# Reading an interface on the plasmid stabilization protein from *Spirosoma*

## The target and its site

The target is a plasmid stabilization protein from the bacterium *Spirosoma*; the sequence may cover only one of its domains.

Target sequence: MTVNNWELLYSDNFLEELAAIQQYVSQFSSVRARKLTSGIMSFTVNKIPLNPHAYVEYTIMKTPDAIYRRALYKHDYAIVYKIQMDSLLFLDVYHTSRNKDV

The binder is a minibinder of 90 residues, and the mutants below are built from this design.

Starting binder sequence: MDNKKLDKKALDDFFKEFDKFSPALKEVYGPFFDEVKKAADELKKKQDKKPAKKLIKAFRNILSRRGKKDSVSLLTLFELYLSLADILNA

Computed backbone of the complex, before any changes:
């Protein structure tokens, strides 16, 4: 399978949250933490770009063209991204049990 | 909140991986790589937390900007970034 034409961009917040997830999980198992974060990154690189519009709208940032999306990795981790003209901008990643209310 | 002392073995392993990929990273990311290499050299030389924070910030800068769509190089950079984040918090 070839990767599509999307350029992948990662915000500072996404990268900080990803590292925080790894640090939290590694308190219990460094092997599981690494497998988890590698899986999340592979999901953003290899799966979301195959059909970025297939994931549900991230309604906290509602727009007329629904360009903010929320994809679930293994039901437990939400990945928030913005669809741009030729790129996907990954904005946030968090465990779904965490309340991301403002 | 507490930063532990730097794990010297983990740092040595990190530099071994980083140096292995440095020429390929420079080819892909060009000018952004210079900031990463500078911070890595400072960390390797001094092994203290200030250069380590510079290096992790440099990785975030390169990862947050436009670059070539090469999934292997991108996943390698994430591996290096996450390894460094662990070292800073171990």
């Amino acid at each position: 399978m070839t990767v599509n034409n999307w350029e992948l961009l990662y915000s500072d917040n996404f990268l900080e949250e990803l590292a925080a997830i790894q640090q939290y999980v590694s308190q219990f198992s460094s092997v599981r933490a690494r497998k988890l974060t590698s899986g999340i990154m592979s999901f953003t690189v290899n799966k979301i770009p195959l059909n970025p519009h297939a994931y549900v709208e991230y309604t906290i940032m509602k727009t007329p063209d629904a360009i903010y999306r929320r994809a679930l990795y293994k039901h437990d981790y939400a990945i928030v991204y913005k669809i741009q003209m030729d790129s996907l901008l990954f904005l946030d990643v968090y465990h779904t049990s965490r309340n991301k209310d403002v | 909140m507490d930063n532990k002392k730097l794990d010297k073995k983990a740092l040595d392993d990190f530099f071994k991986e980083f140096d292995k990929f440095s020429p390929a990273l420079k080819e892909v990311y060009g000018p952004f790589f210079d900031e990463v290499k500078k911070a890595a050299d400072e960390l390797k030389k001094k092994q203290d937390k200030k250069p380590a924070k510079k290096l992790i910030k440099a990785f975030r800068n390169i990862l947050s900007r436009r670059g070539k769509k090469d999934s292997v190089s991108l996943l390698t950079l994430f591996e290096l970034y996450l390894s460094l984040a662990d070292i800073l918090n171990a």

The site on the target combines three surfaces. One helix offers L15, L18 and A19, with E16, Q22 and Q23 alongside, and a second helix adds M41 and V45. Next to them lie the strand E7 to Y10 and the N-terminal loop from T2 to W6. The site is therefore a greasy center with a polar, partly acidic rim. The binder covers it mainly with its helices 3 and 4 and the loop between them.

All structures and outcomes here are computed by a prediction model; none is measured in the laboratory. Each mutant is compared with the reference, the best-ranked design so far, which at first is the starting design.

## Helix 4 across the target's helices

The first mutant carries F78R, in the middle of the binder's helix 4. The mutation is predicted to be severely damaging, and the reference stays unchanged. F78 packs against the target's Y10, L15 and M41, whereas R78 has no reliably predicted placement. A likely reason is charge: arginine is poorly suited to a greasy pocket that offers it no acidic partner.

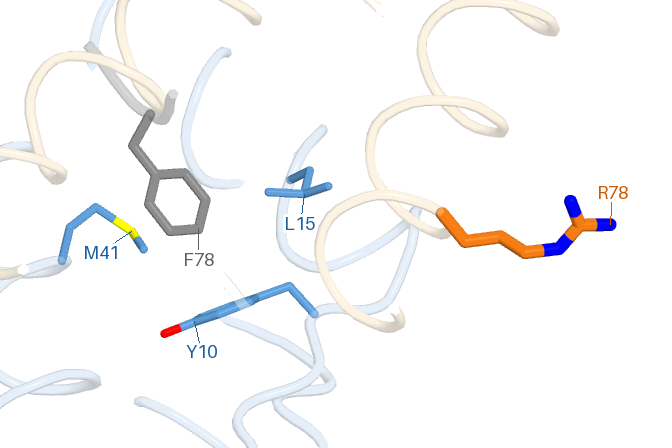
F78R, with the old side chain in gray, the new one in orange and the target's Y10, L15 and M41 in blue, laid onto the earlier pose. Here and below, any dashes link polar atoms that lie close in one sampled model; only those that persist from model to model count as bonds in the text.

The next mutant, L82W, lies one turn further along helix 4. It scores below the reference and is not kept. L82 packs on the target's L18, A19 and Q22; W82 keeps all three and adds T37. Elsewhere, however, binder residue Y81 loses its side-chain hydrogen bond to the backbone of L15. Tryptophan's bulk may shift its neighbors, so that more contact at one position costs contact at another.

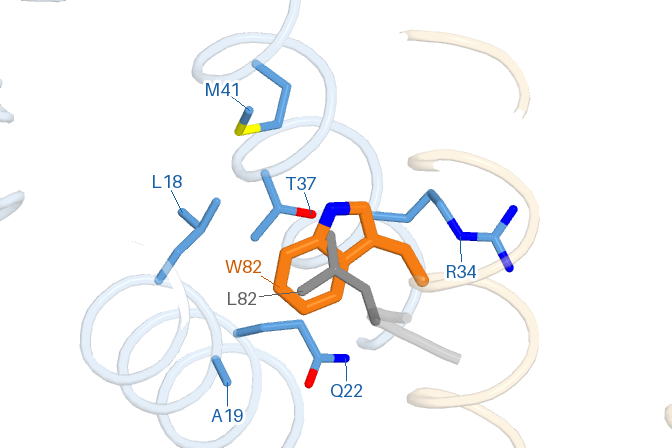
L82W beside the target's L18, A19, Q22, R34, T37 and M41.

A double mutant follows, pairing K69R in the loop before helix 4 with Y81L on the helix. Predicted binding is much weaker, so the reference holds. K69 only grazes the target's E7 and L8, while Y81 packs on L15 and A19 and hydrogen-bonds to the backbone of L15. Neither new side chain is placed with confidence. Leucine cannot form tyrosine's hydrogen bond, which may contribute, but the pair does not show which mutation does the harm.

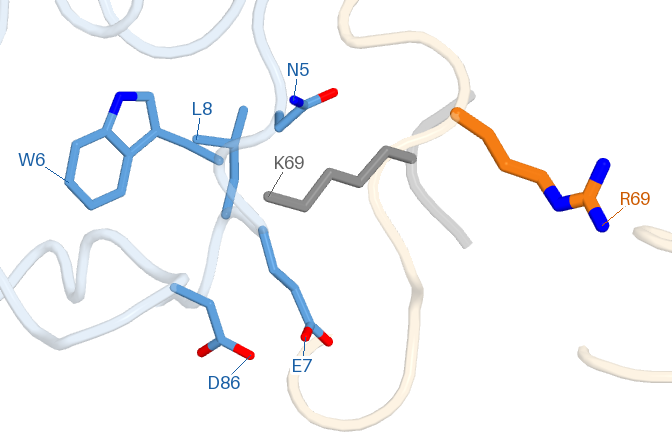
K69R, laid onto the earlier pose, near the target's N5, W6, E7, L8 and D86.

In A85S, a small residue near the end of helix 4 gains a hydroxyl. The mutation is computed to be unfavorable, and A85 remains. Both the old and the new side chain make only slight contact with the target's A19 and Q23. The added polarity finds no partner there, which may be why it does not help.

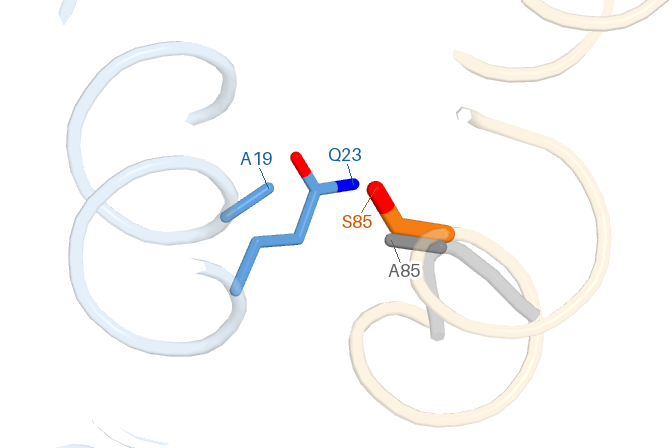
A85S beside the target's A19 and Q23.

S83P places a proline within helix 4. This mutant scores above the reference and replaces it, so P83 is carried forward. S83 lies at the margin of the interface, just reaching the target's R34, and P83 makes similarly light contact with Q22 and R34. Elsewhere, L63 gains a backbone-to-backbone hydrogen bond with Y10, and F78 now also packs on L18. Proline often disturbs a helix, so the result is not an obvious one, and the direct contacts at position 83 do not explain it.

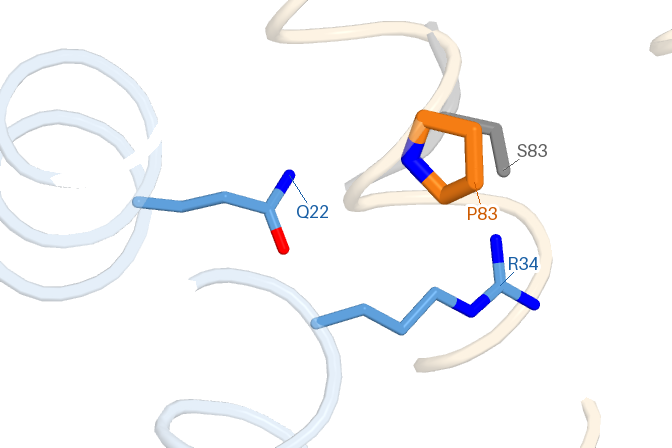
S83P beside the target's Q22 and R34.

## Helix 3 and the binder's C-terminal end

The following mutant combines L63V on helix 3 with L82H on helix 4. Together they are predicted to weaken binding greatly, and neither is kept. L63 packs on the target's L15, and L82 on L18 and Q22; the model settles on no clear position for either replacement. Valine is smaller than leucine and histidine is more polar, so both may fill a greasy surface less well. Their separate effects remain unknown.

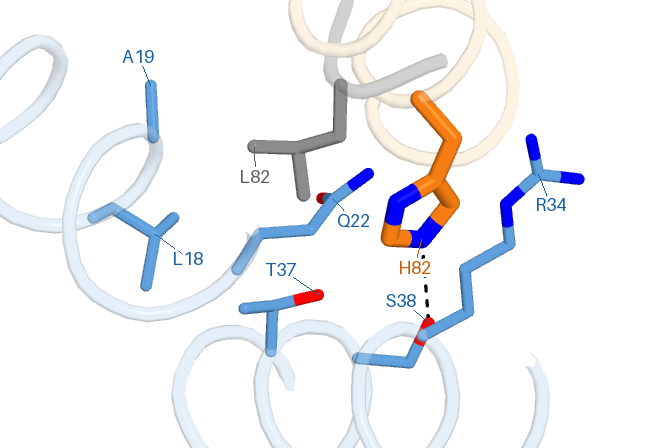
L82H among the target's L18, A19, Q22, R34, T37 and S38.

R60K exchanges one positively charged residue for another on helix 3. It is computed to be favorable and joins P83 in the new reference. R60 packs on the target's L15 and E16 and forms a salt bridge with E16. K60 retains the salt bridge and the packing on L15 but no longer packs on E16. Conserved charge fits the acidic partner, though the contacts alone do not account for an improvement.

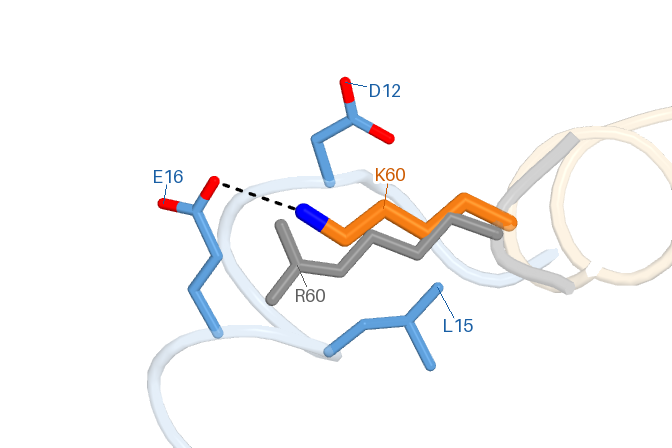
R60K beside the target's D12, L15 and E16.

A90R changes the binder's final residue, which has no lasting contact with the target before or after. Predicted binding is essentially unchanged, and the reference keeps A90. Some contacts do move elsewhere: binder residue E79 gains a salt bridge with the target's R34, while binder residue D86 loses its contacts with Q22. With no partner in reach, a charge at this end has little to act on.

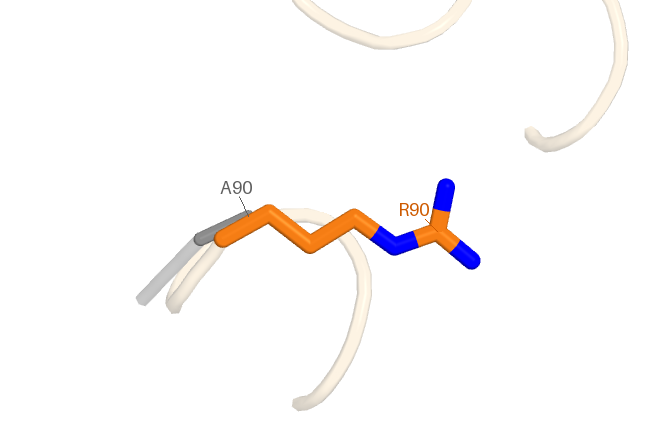
A90R at the binder's C-terminal end, with no target residue close enough to be drawn.

## The loop at E7 and the start of helix 4

The next mutant joins K68S in the loop to A85T on helix 4. The pair is predicted to be advantageous, and both mutations enter the reference beside P83 and K60. K68 only brushes the target's E7; in S68 the backbone hydrogen-bonds to E7 and to the backbone of L8. T85 packs on A19, which A85 merely touches. Neighboring K69 also gains backbone hydrogen bonds to N4. Threonine brings a methyl group that serine lacks, which may suit A19, but the pair cannot say how the gain is shared.

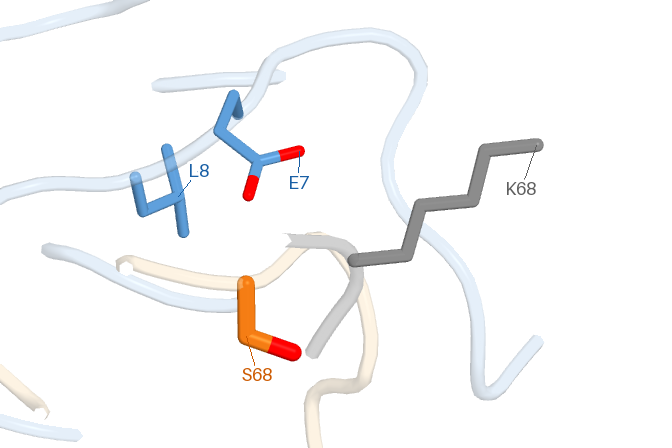
K68S beside the target's E7 and L8.

Another pair combines F32H on helix 2, away from the target, with G67P in the loop. It scores below the reference, which is retained. Position 32 has no steady contact in either form. G67 lightly touches the target's E7, L8 and L9, and P67 packs on E7 and L9. Yet R66 loses its salt bridge with E7, and S68 its backbone hydrogen bond to the same residue. Proline's rigidity may disturb the loop, although F32H could also contribute.

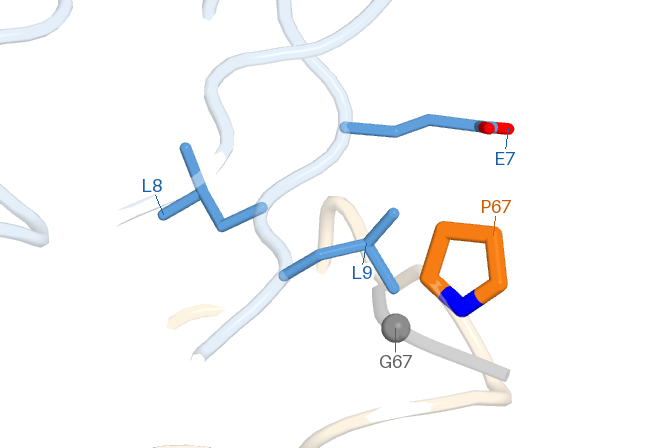
G67P beside the target's E7, L8 and L9.

S71K swaps a small polar residue at the start of helix 4 for a long, charged one. Predicted binding is weaker, and S71 stays. The serine packs on the target's T2 and hydrogen-bonds to its backbone and to N4. K71 gives these up, packing on V45 and hydrogen-bonding to N46 instead. The salt bridge between R66 and E7 also disappears. Lysine is probably too large to take over the serine's close contacts.

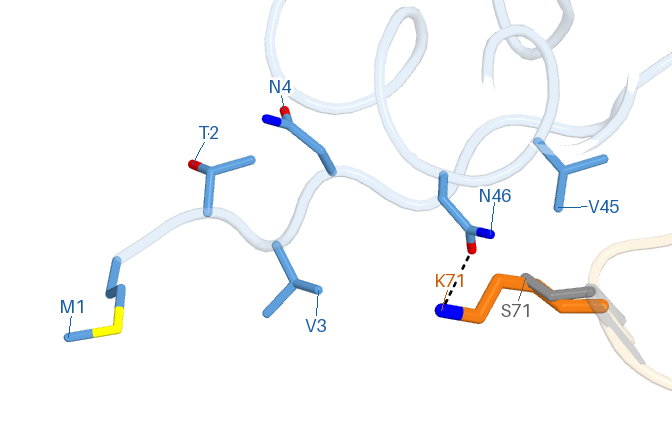
S71K among the target's M1, T2, V3, N4, V45 and N46.

F78W returns to the middle of helix 4 with a larger aromatic residue. It is predicted to be heavily damaging, so F78 remains. The tryptophan packs on the same target residues as the phenylalanine: Y10, L15, L18 and M41. The losses appear elsewhere, including the salt bridge from K60 to E16 and the hydrogen bond from the backbone of K69 to N4. The extra bulk may push the surrounding interface out of register.

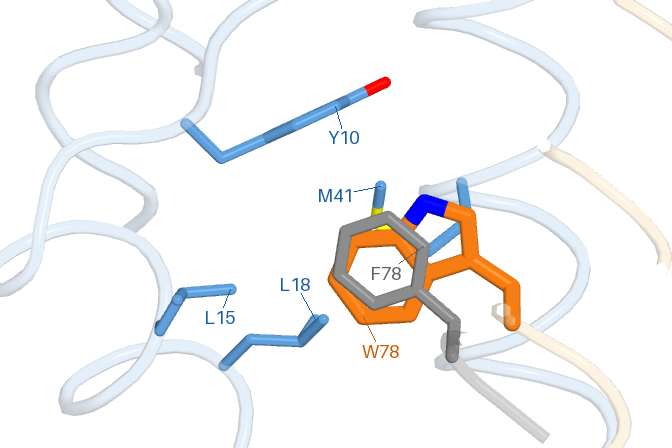
F78W beside the target's Y10, L15, L18 and M41.

S71K is then combined with S22P, on helix 1 and away from the target. This double mutant falls far below the same reference that S71K alone falls below by less, and it is discarded. K71 again abandons T2 and N4, here packing only on V45. Since position 22 has no steady target contact, the further drop suggests an indirect cost. Proline may disturb helix 1, though P83 shows that a helical proline is not always predicted to do harm.

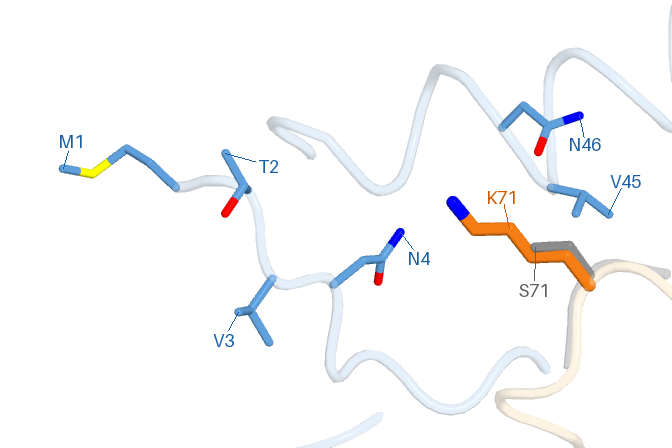
S71K, from the mutant that also carries S22P, near the target's M1, T2, V3, N4, V45 and N46.

## Helix 3's arginines and the face of helix 4

R66M removes a positive charge from the end of helix 3. The mutant scores far below the reference, so R66 is kept. R66 forms a salt bridge with the target's E7, while M66 only skims E7 and L9. Backbone hydrogen bonds from K69 to N4 and from S71 to T2 vanish as well. Loss of charge pairing is a plausible contributor, but other mutants lose this salt bridge with a smaller penalty, so it is not a full explanation.

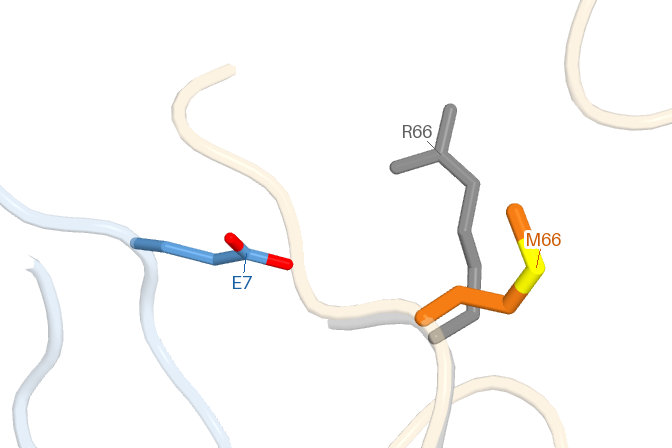
R66M beside the target's E7.

P83E replaces the proline carried in the reference with an acidic residue. It is computed to be unfavorable, and P83 stays. P83 lies lightly against the target's Q22, and E83 lightly against R34. Binder residue D86 gains a salt bridge with R34, but L63 loses its packing on Y10 and R66 its salt bridge with E7. Opposite charge near R34 seems reasonable, yet in this model it does not make up for the changes elsewhere.

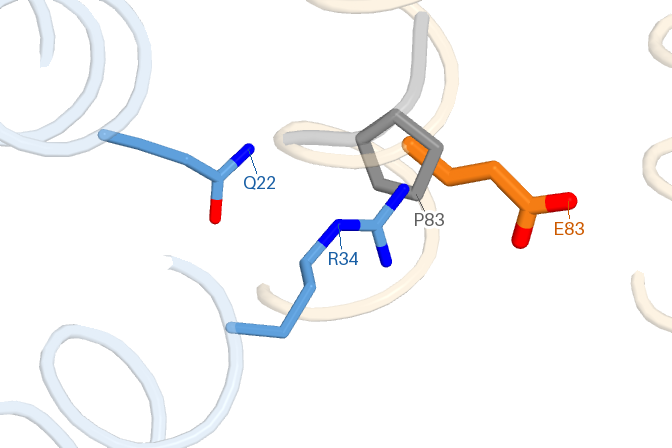
P83E beside the target's Q22 and R34.

The next double mutant, R66A with F78L, shortens two side chains at once. The pair is predicted to be tolerated, scoring about level with the reference, which is left as it is. A66 loses the salt bridge with E7. L78 still packs on the target's Y10 and M41 but no longer on L15 or L18, while L82 gains packing on T37 and M41. Leucine remains greasy, which may help it fit here, but one mutation could be masking the cost of the other.

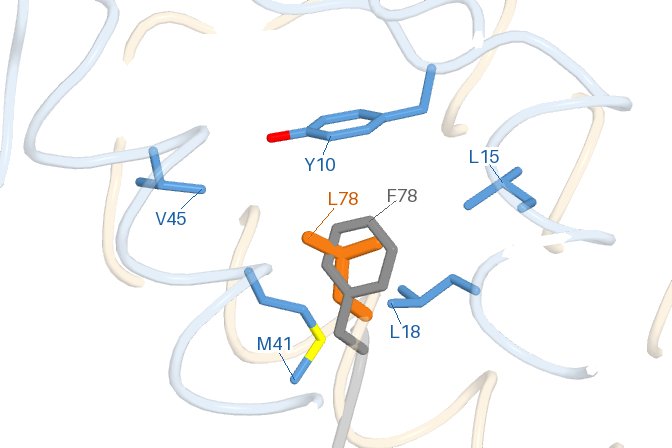
F78L among the target's Y10, L15, L18, M41 and V45.

R65L replaces a charged residue on helix 3 with a greasy one. Predicted binding is much weaker, and R65 is retained. R65 makes only slight contact with the target's L9, and L65 has no dependable modelled position. The contacts do not explain so large an effect.

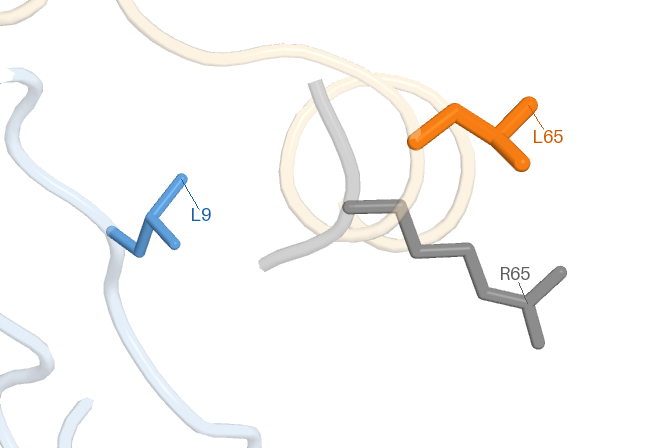
R65L, laid onto the region around the target's L9.

## The assembled interface

The best-ranked design is the reference carrying R60K, K68S, S83P and A85T. It is predicted to bind far more strongly than the starting design.

Final binder sequence: MDNKKLDKKALDDFFKEFDKFSPALKEVYGPFFDEVKKAADELKKKQDKKPAKKLIKAFKNILSRRGSKDSVSLLTLFELYLPLTDILNA

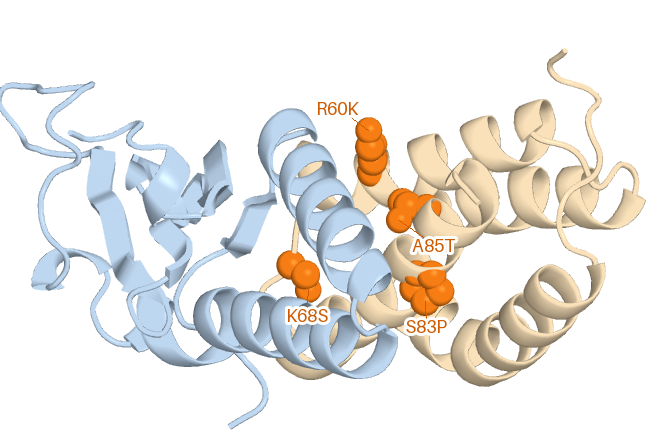
The whole final complex, with the target in pale blue, the binder in pale orange and the side chains that differ from the start as orange spheres.

## What this target wants from a binder

The predictions favor a greasy core on helix 4. Position 78, facing Y10, L15, L18 and M41, suits phenylalanine; arginine and tryptophan are both computed to be much worse, and leucine is level only alongside R66A. Position 82, over L18, A19 and Q22, favors leucine over tryptophan. Histidine there fares badly too, but only together with L63V. Y81 and L63 also look worth keeping, though each is tested only within a pair.

Around that core, polar groups should match the rim. A positive residue at 60 faces E16, with lysine preferred to arginine. At 66, arginine pairs with E7 and is strongly preferred to methionine, but the level result for R66A with F78L leaves its importance uncertain. At 71, a small serine suits T2 and N4 better than a long lysine. S68 and T85 are favored as a pair, while serine at 85 scores below alanine.

Proline is favored at 83 over both serine and glutamate, for reasons the contacts leave open, as they do for the preference for arginine over leucine at 65. The predictions advise against charge or excess bulk in the greasy center, long side chains where T2 and N4 need a small one, and judging a mutation only by the contacts it gains. Several mutants here gain a contact and still score lower.